The target was a GIY-YIG nuclease family protein from Cyanobacteriota.

Target sequence: MTDDVEVQALAILDSLTNTPFEQCIPITRSFKNVTANASIYAVRHRELGLLYVGKTRYSRERFRDGHKAFLWSWLDHYDPEDVRLLLYPLDFIQLQTLSSSLEAIIIAAAKPPYNARYPARD

Starting nanobody, numbered sequentially along the chain: QVQLVESGGGLVQAGGSLRLSCAASGRGFSLYSVGWFRQAPGKERDIVAAISGNAVYTYYADSVKGRFTISRDNAKNTVYLQMNSLKPEDTAVYYCNAQGLNLPPLTLIVSWGQGTQVTVSS

Predicted starting complex, target first:
């Protein structure tokens, strides 16, 4: 039997990769446009694809200052019109039991370039 | 899209048992994760137990582990909470909650039932 968490992770990765760029959320310096439940998220580039995968752990929480600073340490290299954010919201069972495993499997499978510099954060 | 109705609450003596039911109507119930939450007067609503749509994953709060069992019957669109060895501290309104994903753009669909009272007398 294929490990169920791996099946879920790969389905999430497919969604993070293949959702049309136009449906992803534009990014501002403050990330003010990001209001979501706890999620696995992706930073998408219009041409380059998946740049980074991370997670948010709290419902409706804005990105914390340190997290934003990390993202902007490399986001400043890109035209703002070419980068967007995609959130995959997690239900409470995924959040309570699976989120770290899901994130780890997705990162290992996709190997986004900015995750190699900064392994998954807790 | 999913409507939930709880039943099975009532008055029971300490040490007794109750079985709560959460009956769903609407499409795709087997795709939803379902949780039981409880709220005592003056307290916040807390998660008690949860089960994934395919029933592969379950979660229990420490306070109920070993005494409560969550299960689902997808043919009947129903999730159950078997509550054994009940204590006065279990007195609360019990709510079921279903969470699933909408189609793109991805949003978390959250449905709550109206609640069922459980009262455990000493």
């Amino acid at each position: 039997m294929t490990d169920d968490v791996e099946v879920q992770a790969l389905a999430i990765l497919d969604s993070l990769t293949n959702t049309p760029f136009e449906q992803c959320i534009p990014i501002t310096r403050s990330f003010k446009n990001v209001t979501a439940n706890a999620s696995i998220y992706a930073v998408r580039h219009r041409e380059l694809g998946l740049l980074y995968v991370g997670k948010t752990r709290y419902s409706r929480e804005r990105f914390r200052d340190g997290h934003k600073a990390f993202l902007w340490s490399w986001l400043d290299h890109y035209d703002p019109e070419d980068v967007r954010l995609l959130l995959y919201p997690l239900d409470f069972i995924q959040l309570q039991t699976l989120s770290s495993s899901l994130e780890a499997i997705i990162i290992a499978a996709a190997k986004p370039p900015y995750n190699a510099r900064y392994p998954a954060r807790d | 899209q999913v409507q939930l109705v709880e039943s099975g609450g009532g008055l029971v003596q300490a040490g007794g048992s109750l079985r709560l039911s959460c009956a769903a109507s609407g499409r795709g119930f087997s795709l939803y994760s379902v949780g039981w939450f409880r709220q005592a007067p003056g307290k916040e609503r807390d998660i008690v137990a949860a089960i994934s749509g395919n029933a592969v994953y379950t979660y229990y709060a420490d306070s109920v582990k070993g005494r409560f069992t969550i299960s689902r019957d997808n043919a009947k669109n129903t999730v159950y909470l078997q509550m054994n060895s009940l204590k006065p501290e279990d007195t609360a309104v019990y709510y079921c909650n279903a969470q699933g994903l909408n189609l793109p753009p991805l949003t978390l669909i959250v449905s709550w039932g109206q609640g069922t009272q459980v009262t455990v007398s000493s």

All structures and effects on binding described here were computed, and none has been tested by experiment.

Relative to the starting nanobody, the swaps Val34→Met, Val56→His and Gln99→Trp weakened the predicted association with the target. In the binder, Val34 of CDR1 had only grazed the target's Phe92, and Val56 of CDR2 had made no lasting contact. Gln99 of CDR3 had done more, lying against the target's Asp91 and Phe92 and hydrogen bonding to the Phe92 backbone. The variant could not be placed reliably on the target. Replacing that amide with a bulky indole was a plausible cause, although the three swaps were not separated.

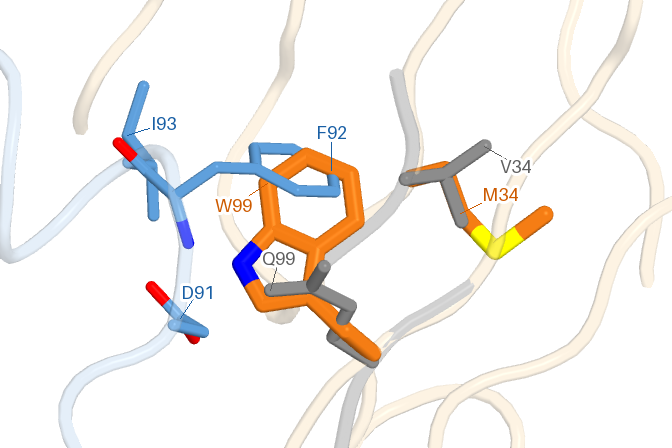
Gln99→Trp and Val34→Met, laid onto the earlier pose near the target's Asp91, Phe92 and Ile93, with old side chains gray, new ones orange and target residues blue. These views use one predicted model apiece and draw its polar contacts as dashes; the text goes by what most predictions agree on, which may be fewer bonds.

The variant Leu108→Tyr, also made from the starting nanobody, behaved in the model as a compromised binder. Leu108 of CDR3 had rested against the target's Pro89 and Asp91, whereas the tyrosine variant had no dependable pose. A larger, more rigid side chain may have been hard to accommodate among its neighbors in this design, but there were no new contacts from which to judge.

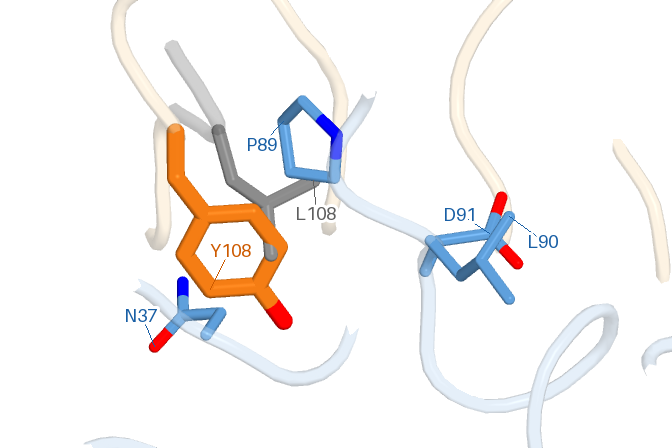
Leu108→Tyr, laid onto the earlier pose beside the target's Asn37, Pro89, Leu90 and Asp91.

With Tyr59→Trp and Leu101→Gly, affinity for the target was expected to increase, and this variant became the working design. Tyr59 of CDR2 had lain against Gln96 and Thr97 in a target helix, while tryptophan met the target's Phe92 instead, offering it a broad aromatic surface. In CDR3, glycine gave up the contacts of Leu101 with the target's Tyr88 and Pro89. Elsewhere the binder's Ala50 gained the target's Ile93, and its Leu106 gained Ser15 and Leu86. Better burial of Phe92 or a more flexible CDR3 could each have contributed.

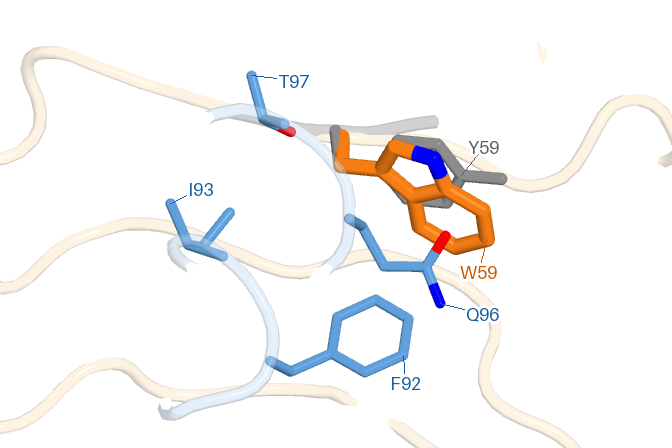
Tyr59→Trp beside the target's Phe92, Ile93, Gln96 and Thr97.

For Leu108→Phe, the model indicated severely impaired binding compared with the working design. Leucine had still been touching the target's Pro89 and Asp91, and with phenylalanine no reliable pose emerged. Since phenylalanine lacks the hydroxyl of tyrosine, that group could not account for both results. An aromatic ring seemed to suit position 108 poorly with the rest of the binder as it then stood.

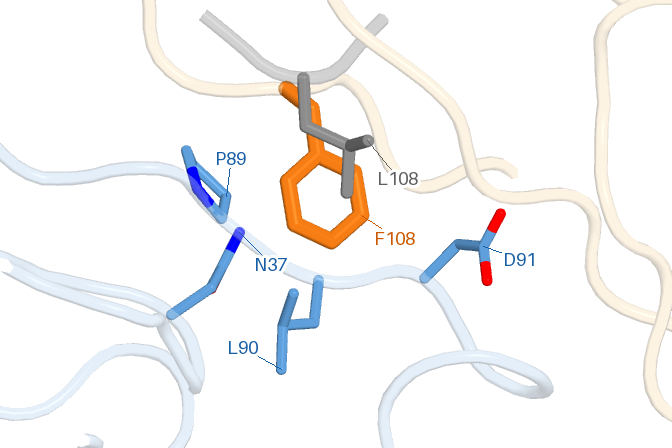
Leu108→Phe beside the target's Asn37, Pro89, Leu90 and Asp91.

Carrying Tyr57→Phe, Thr58→Leu and Leu108→Ile, the binder was predicted to hold the target far less avidly than the working design. In CDR2, Tyr57 had lain against the target's Asp4 and Leu98, and Thr58 had only brushed its Ile93. Leu108 had covered the target's Pro89 and Asp91. The swaps removed two hydroxyls and moved a branch point closer to the backbone, modest changes that nonetheless left the complex without a settled arrangement. None could be blamed individually.

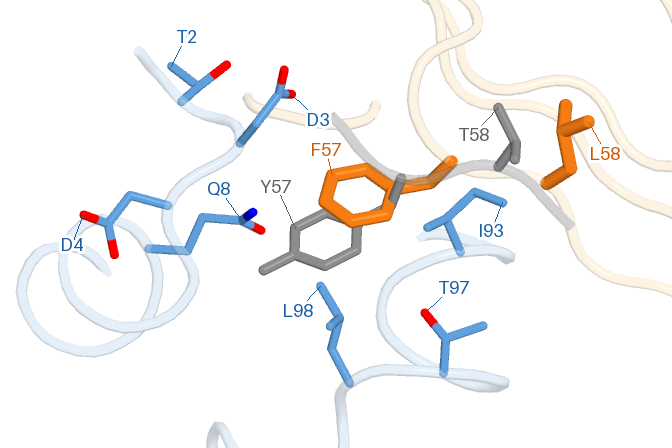
Tyr57→Phe and Thr58→Leu among the target's Thr2, Asp3, Asp4, Gln8, Ile93, Thr97 and Leu98.

Relative to the working design, Ser33→Thr strengthened the computed association and was carried forward. Ser33 of CDR1 had touched and hydrogen bonded to the target's Asp91. Threonine kept both interactions and also reached the target's Ile93. Its hydroxyl could still serve the carboxylate while its extra methyl group met the hydrophobic residue nearby, which probably explained the gain. The binder's Tyr57 also shifted from the target's Asp4 to Ile93, and its Leu106 picked up the target's Leu87.

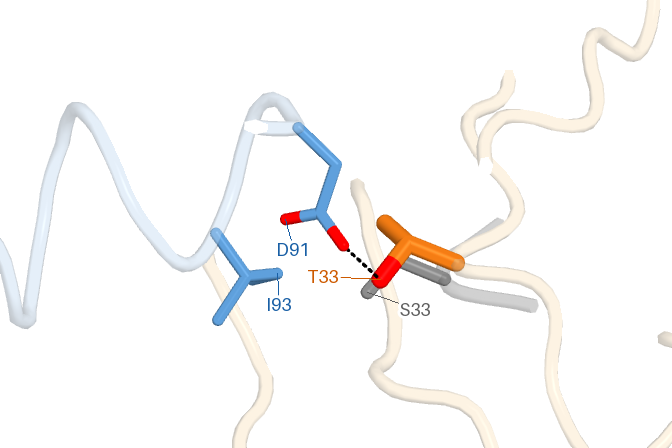
Ser33→Thr beside the target's Asp91 and Ile93.

The variant combining Thr33→Ser, Trp59→Tyr and Pro105→Ser was modeled as a far poorer binder than the working design. Ser33 kept the hydrogen bond to the target's Asp91 and touched Phe92, but lost Ile93, while Tyr59 left Phe92 for the target's Gln96. In CDR3, Pro105 had scarcely reached the target's Gln23, and serine made no steady contact. The binder also lost the hydrogen bond from Asn102 to the target's Tyr88 and the contact of Leu106 with Leu87. Undoing two previously adopted swaps was the likeliest explanation, though a share for Ser105 could not be excluded.

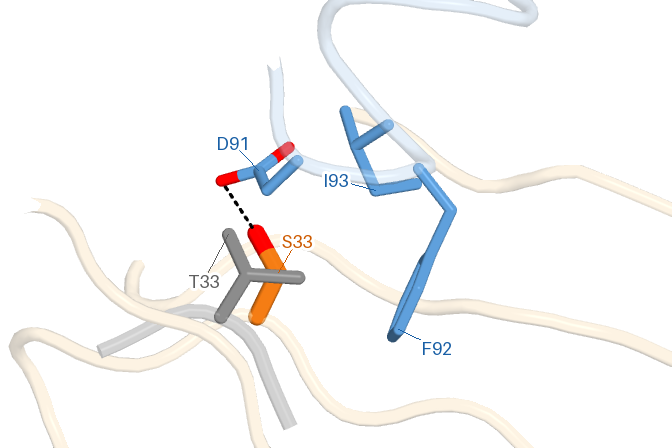
Thr33→Ser beside the target's Asp91, Phe92 and Ile93.

With Gly101→Thr, predicted affinity stayed about where it was, and the working design was retained. Glycine had made no stable contact, whereas threonine lay against the target's Tyr88 and hydrogen bonded to the backbone of Pro89. The binder's Pro104 gained the target's Thr19 and its Leu108 gained Leu90, but Asn102 lost its hydrogen bond to Tyr88. The loop appears to have traded one set of interactions for another of similar worth.

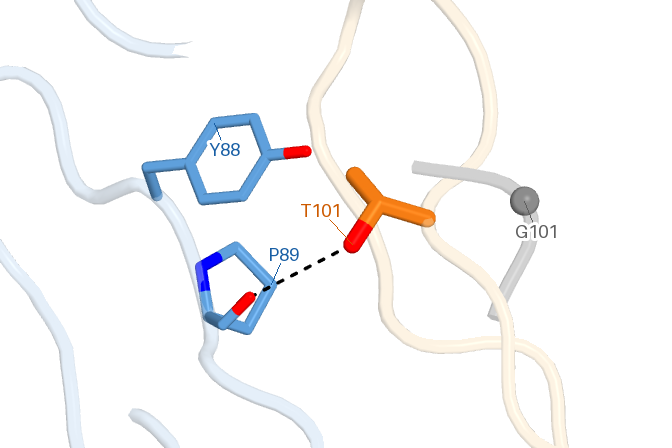
Gly101→Thr beside the target's Tyr88 and Pro89.

Modeling of Asn54→Tyr with Asn102→Glu showed greatly impaired binding relative to the working design. Position 54 in CDR2 had no consistent target contact before or after. Asn102 of CDR3 had touched and hydrogen bonded to the target's Tyr88, but glutamate stayed clear of the target, and the binder's Tyr57 regained the target's Asp4. A lost hydrogen bond seemed insufficient as an explanation, since the preceding design had lost the same bond at no net cost. The added negative charge near a surface bearing the target's Asp91 may have mattered, as may the bulk of Tyr54.

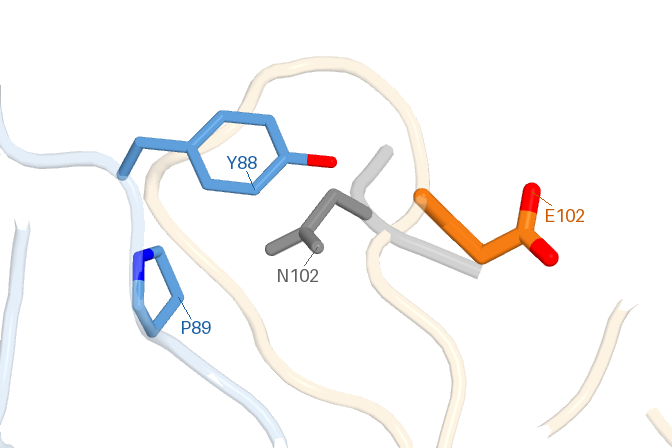
Asn102→Glu beside the target's Tyr88 and Pro89.

With Tyr57→Asn and Asn102→Glu, the binder was expected to engage the target much less avidly than the working design. The ring of Tyr57 had spanned the target's Ile93 and Leu98, and Asn102 had held its Tyr88. The swaps thus disturbed both CDR2 and CDR3, and the variant found no convincing pose. Glu102 had now appeared in two unfavorable designs, though never alone.

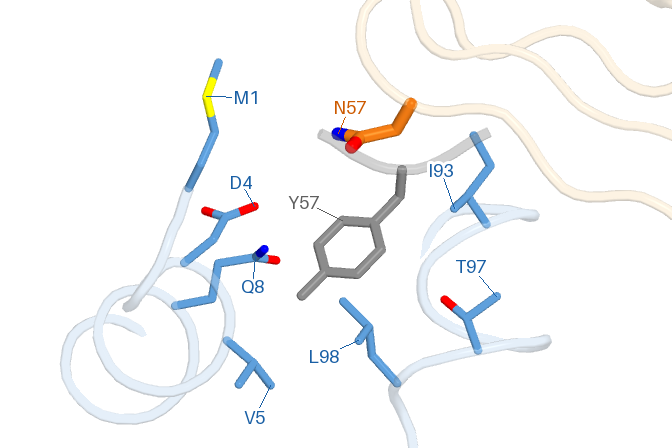
Tyr57→Asn among the target's Met1, Asp4, Val5, Gln8, Ile93, Thr97 and Leu98.

Relative to the working design, Thr33→Asn and Leu108→Met sharply weakened the predicted association. The binder's Thr33 had engaged the target's Asp91 and Ile93, and its Leu108 had met Pro89 and Asp91, so both swaps altered residues around the same aspartate. Asparagine can donate a hydrogen bond but has no methyl group to offer Ile93, and methionine is more flexible than leucine. Either difference might have mattered, but the pose was too uncertain to tell.

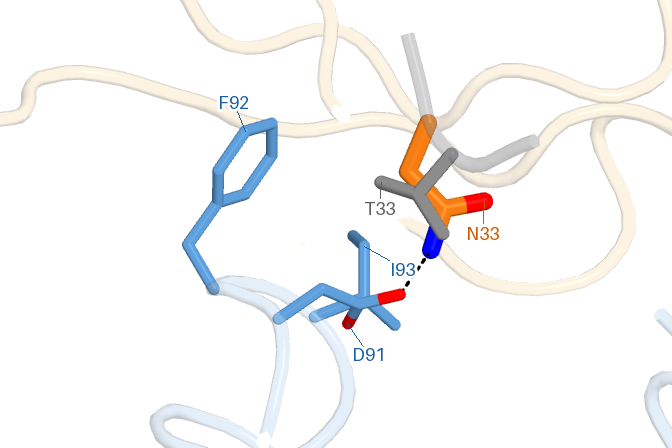
Thr33→Asn beside the target's Asp91, Phe92 and Ile93.

The variant bearing Ala50→Gly, Asn54→Ser and Leu106→Phe came out as a weaker predicted binder than the working design. Ala50 of CDR2 had fitted against the target's Phe92 and Ile93, which glycine hardly reached. Ser54 formed a new hydrogen bond to the target's Asp3, as did the binder's Ser52, and Trp59 gained the target's Gln96 and Thr97. In CDR3, Phe106 kept leucine's contacts with the target's Ser15, Leu86, Leu87 and Tyr88 and added Pro89, while Asn102 lost its bond to Tyr88. One reading was that gains at the rim could not repay the loss of a methyl group at the hydrophobic center, although Gly50 was not examined alone.

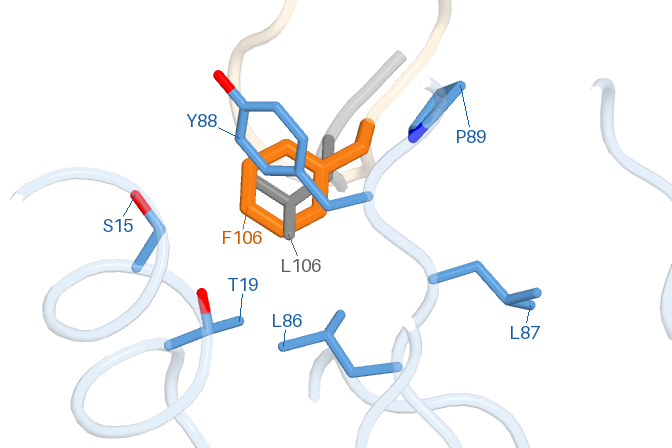
Leu106→Phe beside the target's Ser15, Thr19, Leu86, Leu87, Tyr88 and Pro89.

With Tyr57→Asn by itself, affinity was expected to fall far below that of the working design. Asparagine still touched the target's Ile93 but no longer reached Leu98. The binder's Ala50 also lost the target's Phe92, and Asn102 lost its bond to Tyr88. A short polar side chain apparently could not replace the ring across this hydrophobic patch. The swap could therefore have accounted for the earlier result of its pairing with Glu102.

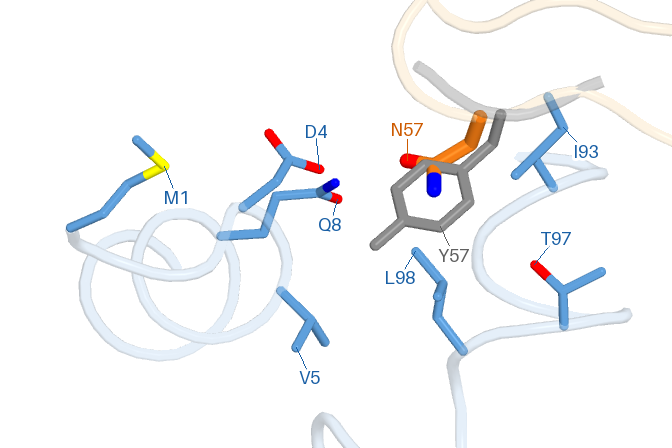
Tyr57→Asn as a single swap among the target's Met1, Asp4, Val5, Gln8, Ile93, Thr97 and Leu98.

The calculation for Tyr57→Val gave strongly impaired binding compared with the working design. Where tyrosine had bridged the target's Ile93 and Leu98, valine left the binder without a trustworthy pose. Because valine is nonpolar, hydrophobicity alone did not seem enough at this position. Taken with the asparagine result, this suggested a need for the reach and flat surface of tyrosine.

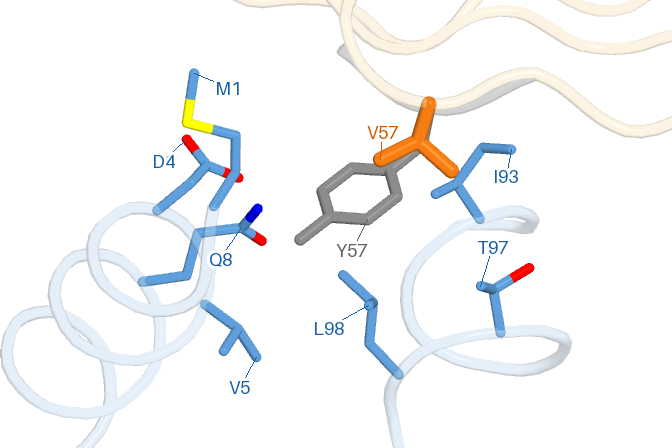
Tyr57→Val, laid onto the earlier pose among the target's Met1, Asp4, Val5, Gln8, Ile93, Thr97 and Leu98.

Given Gly101→Thr, Pro105→Ser and Leu108→Phe, the binder was predicted to grip the target more avidly than the working design, which it replaced. Unlike glycine, Thr101 lay against the target's Tyr88 and hydrogen bonded to the Pro89 backbone, while Ser105 gave up proline's faint contact with the target's Gln23. Phe108 kept leucine's contacts with the target's Pro89 and Asp91 and extended to Asn37 and Leu90. The binder's Asn102 lost its bond to Tyr88, and Leu106 lost the target's Leu87. Thr101 alone had been neutral, and Phe108 had been very unfavorable in a design that still had Ser33, so the benefit seemed to depend on context. Thr101 and the removal of proline may have reshaped CDR3 to admit the ring, or Thr33 may have steadied its surroundings.

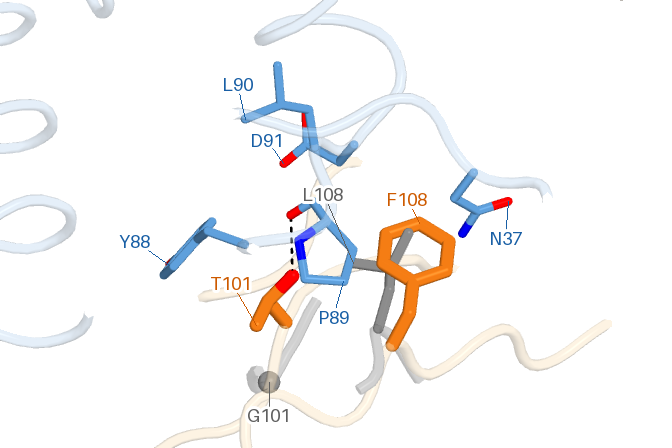
Leu108→Phe and Gly101→Thr beside the target's Asn37, Tyr88, Pro89, Leu90 and Asp91.

This design was the best overall, with a confidently modeled interface and far better predicted binding than the starting nanobody. It carried Ser33→Thr, Tyr59→Trp, Leu101→Thr (by way of glycine), Pro105→Ser and Leu108→Phe.

Final sequence: QVQLVESGGGLVQAGGSLRLSCAASGRGFSLYTVGWFRQAPGKERDIVAAISGNAVYTWYADSVKGRFTISRDNAKNTVYLQMNSLKPEDTAVYYCNAQGTNLPSLTFIVSWGQGTQVTVSS

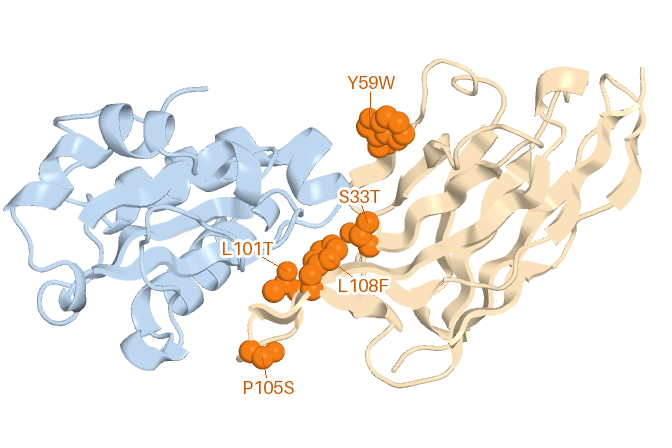
The final complex, with the target pale blue, the binder pale orange and side chains that differ from the start shown as orange spheres.

The predictions favored a binder that covered the target's hydrophobic Phe92, Ile93 and Leu98 while satisfying the polar groups beside them. The clearest preferences were for the long aromatic side chain of tyrosine at binder position 57, spanning Ile93 and Leu98, and for threonine at 33, with a hydroxyl for Asp91 and a methyl for Ile93. The best designs also enclosed the target's Phe92 with a broad tryptophan at 59 and a small alanine at 50, and kept Gln99 for a hydrogen bond to its backbone. Along the target's stretch from Leu86 to Asp91, the favored CDR3 offered a small polar threonine at 101, a hydrophobic leucine at 106 and phenylalanine at 108, the ring being favored only in the company of Thr33, Thr101 and Ser105.

The predictions argued against short side chains at binder position 57 and against an aromatic ring at 108 without those accompanying swaps. Less firmly, because they appeared only in combinations, they disfavored asparagine at 33, glycine at 50, tryptophan at 99 and glutamate at 102. Added contacts at the rim did not in themselves bring better predicted binding.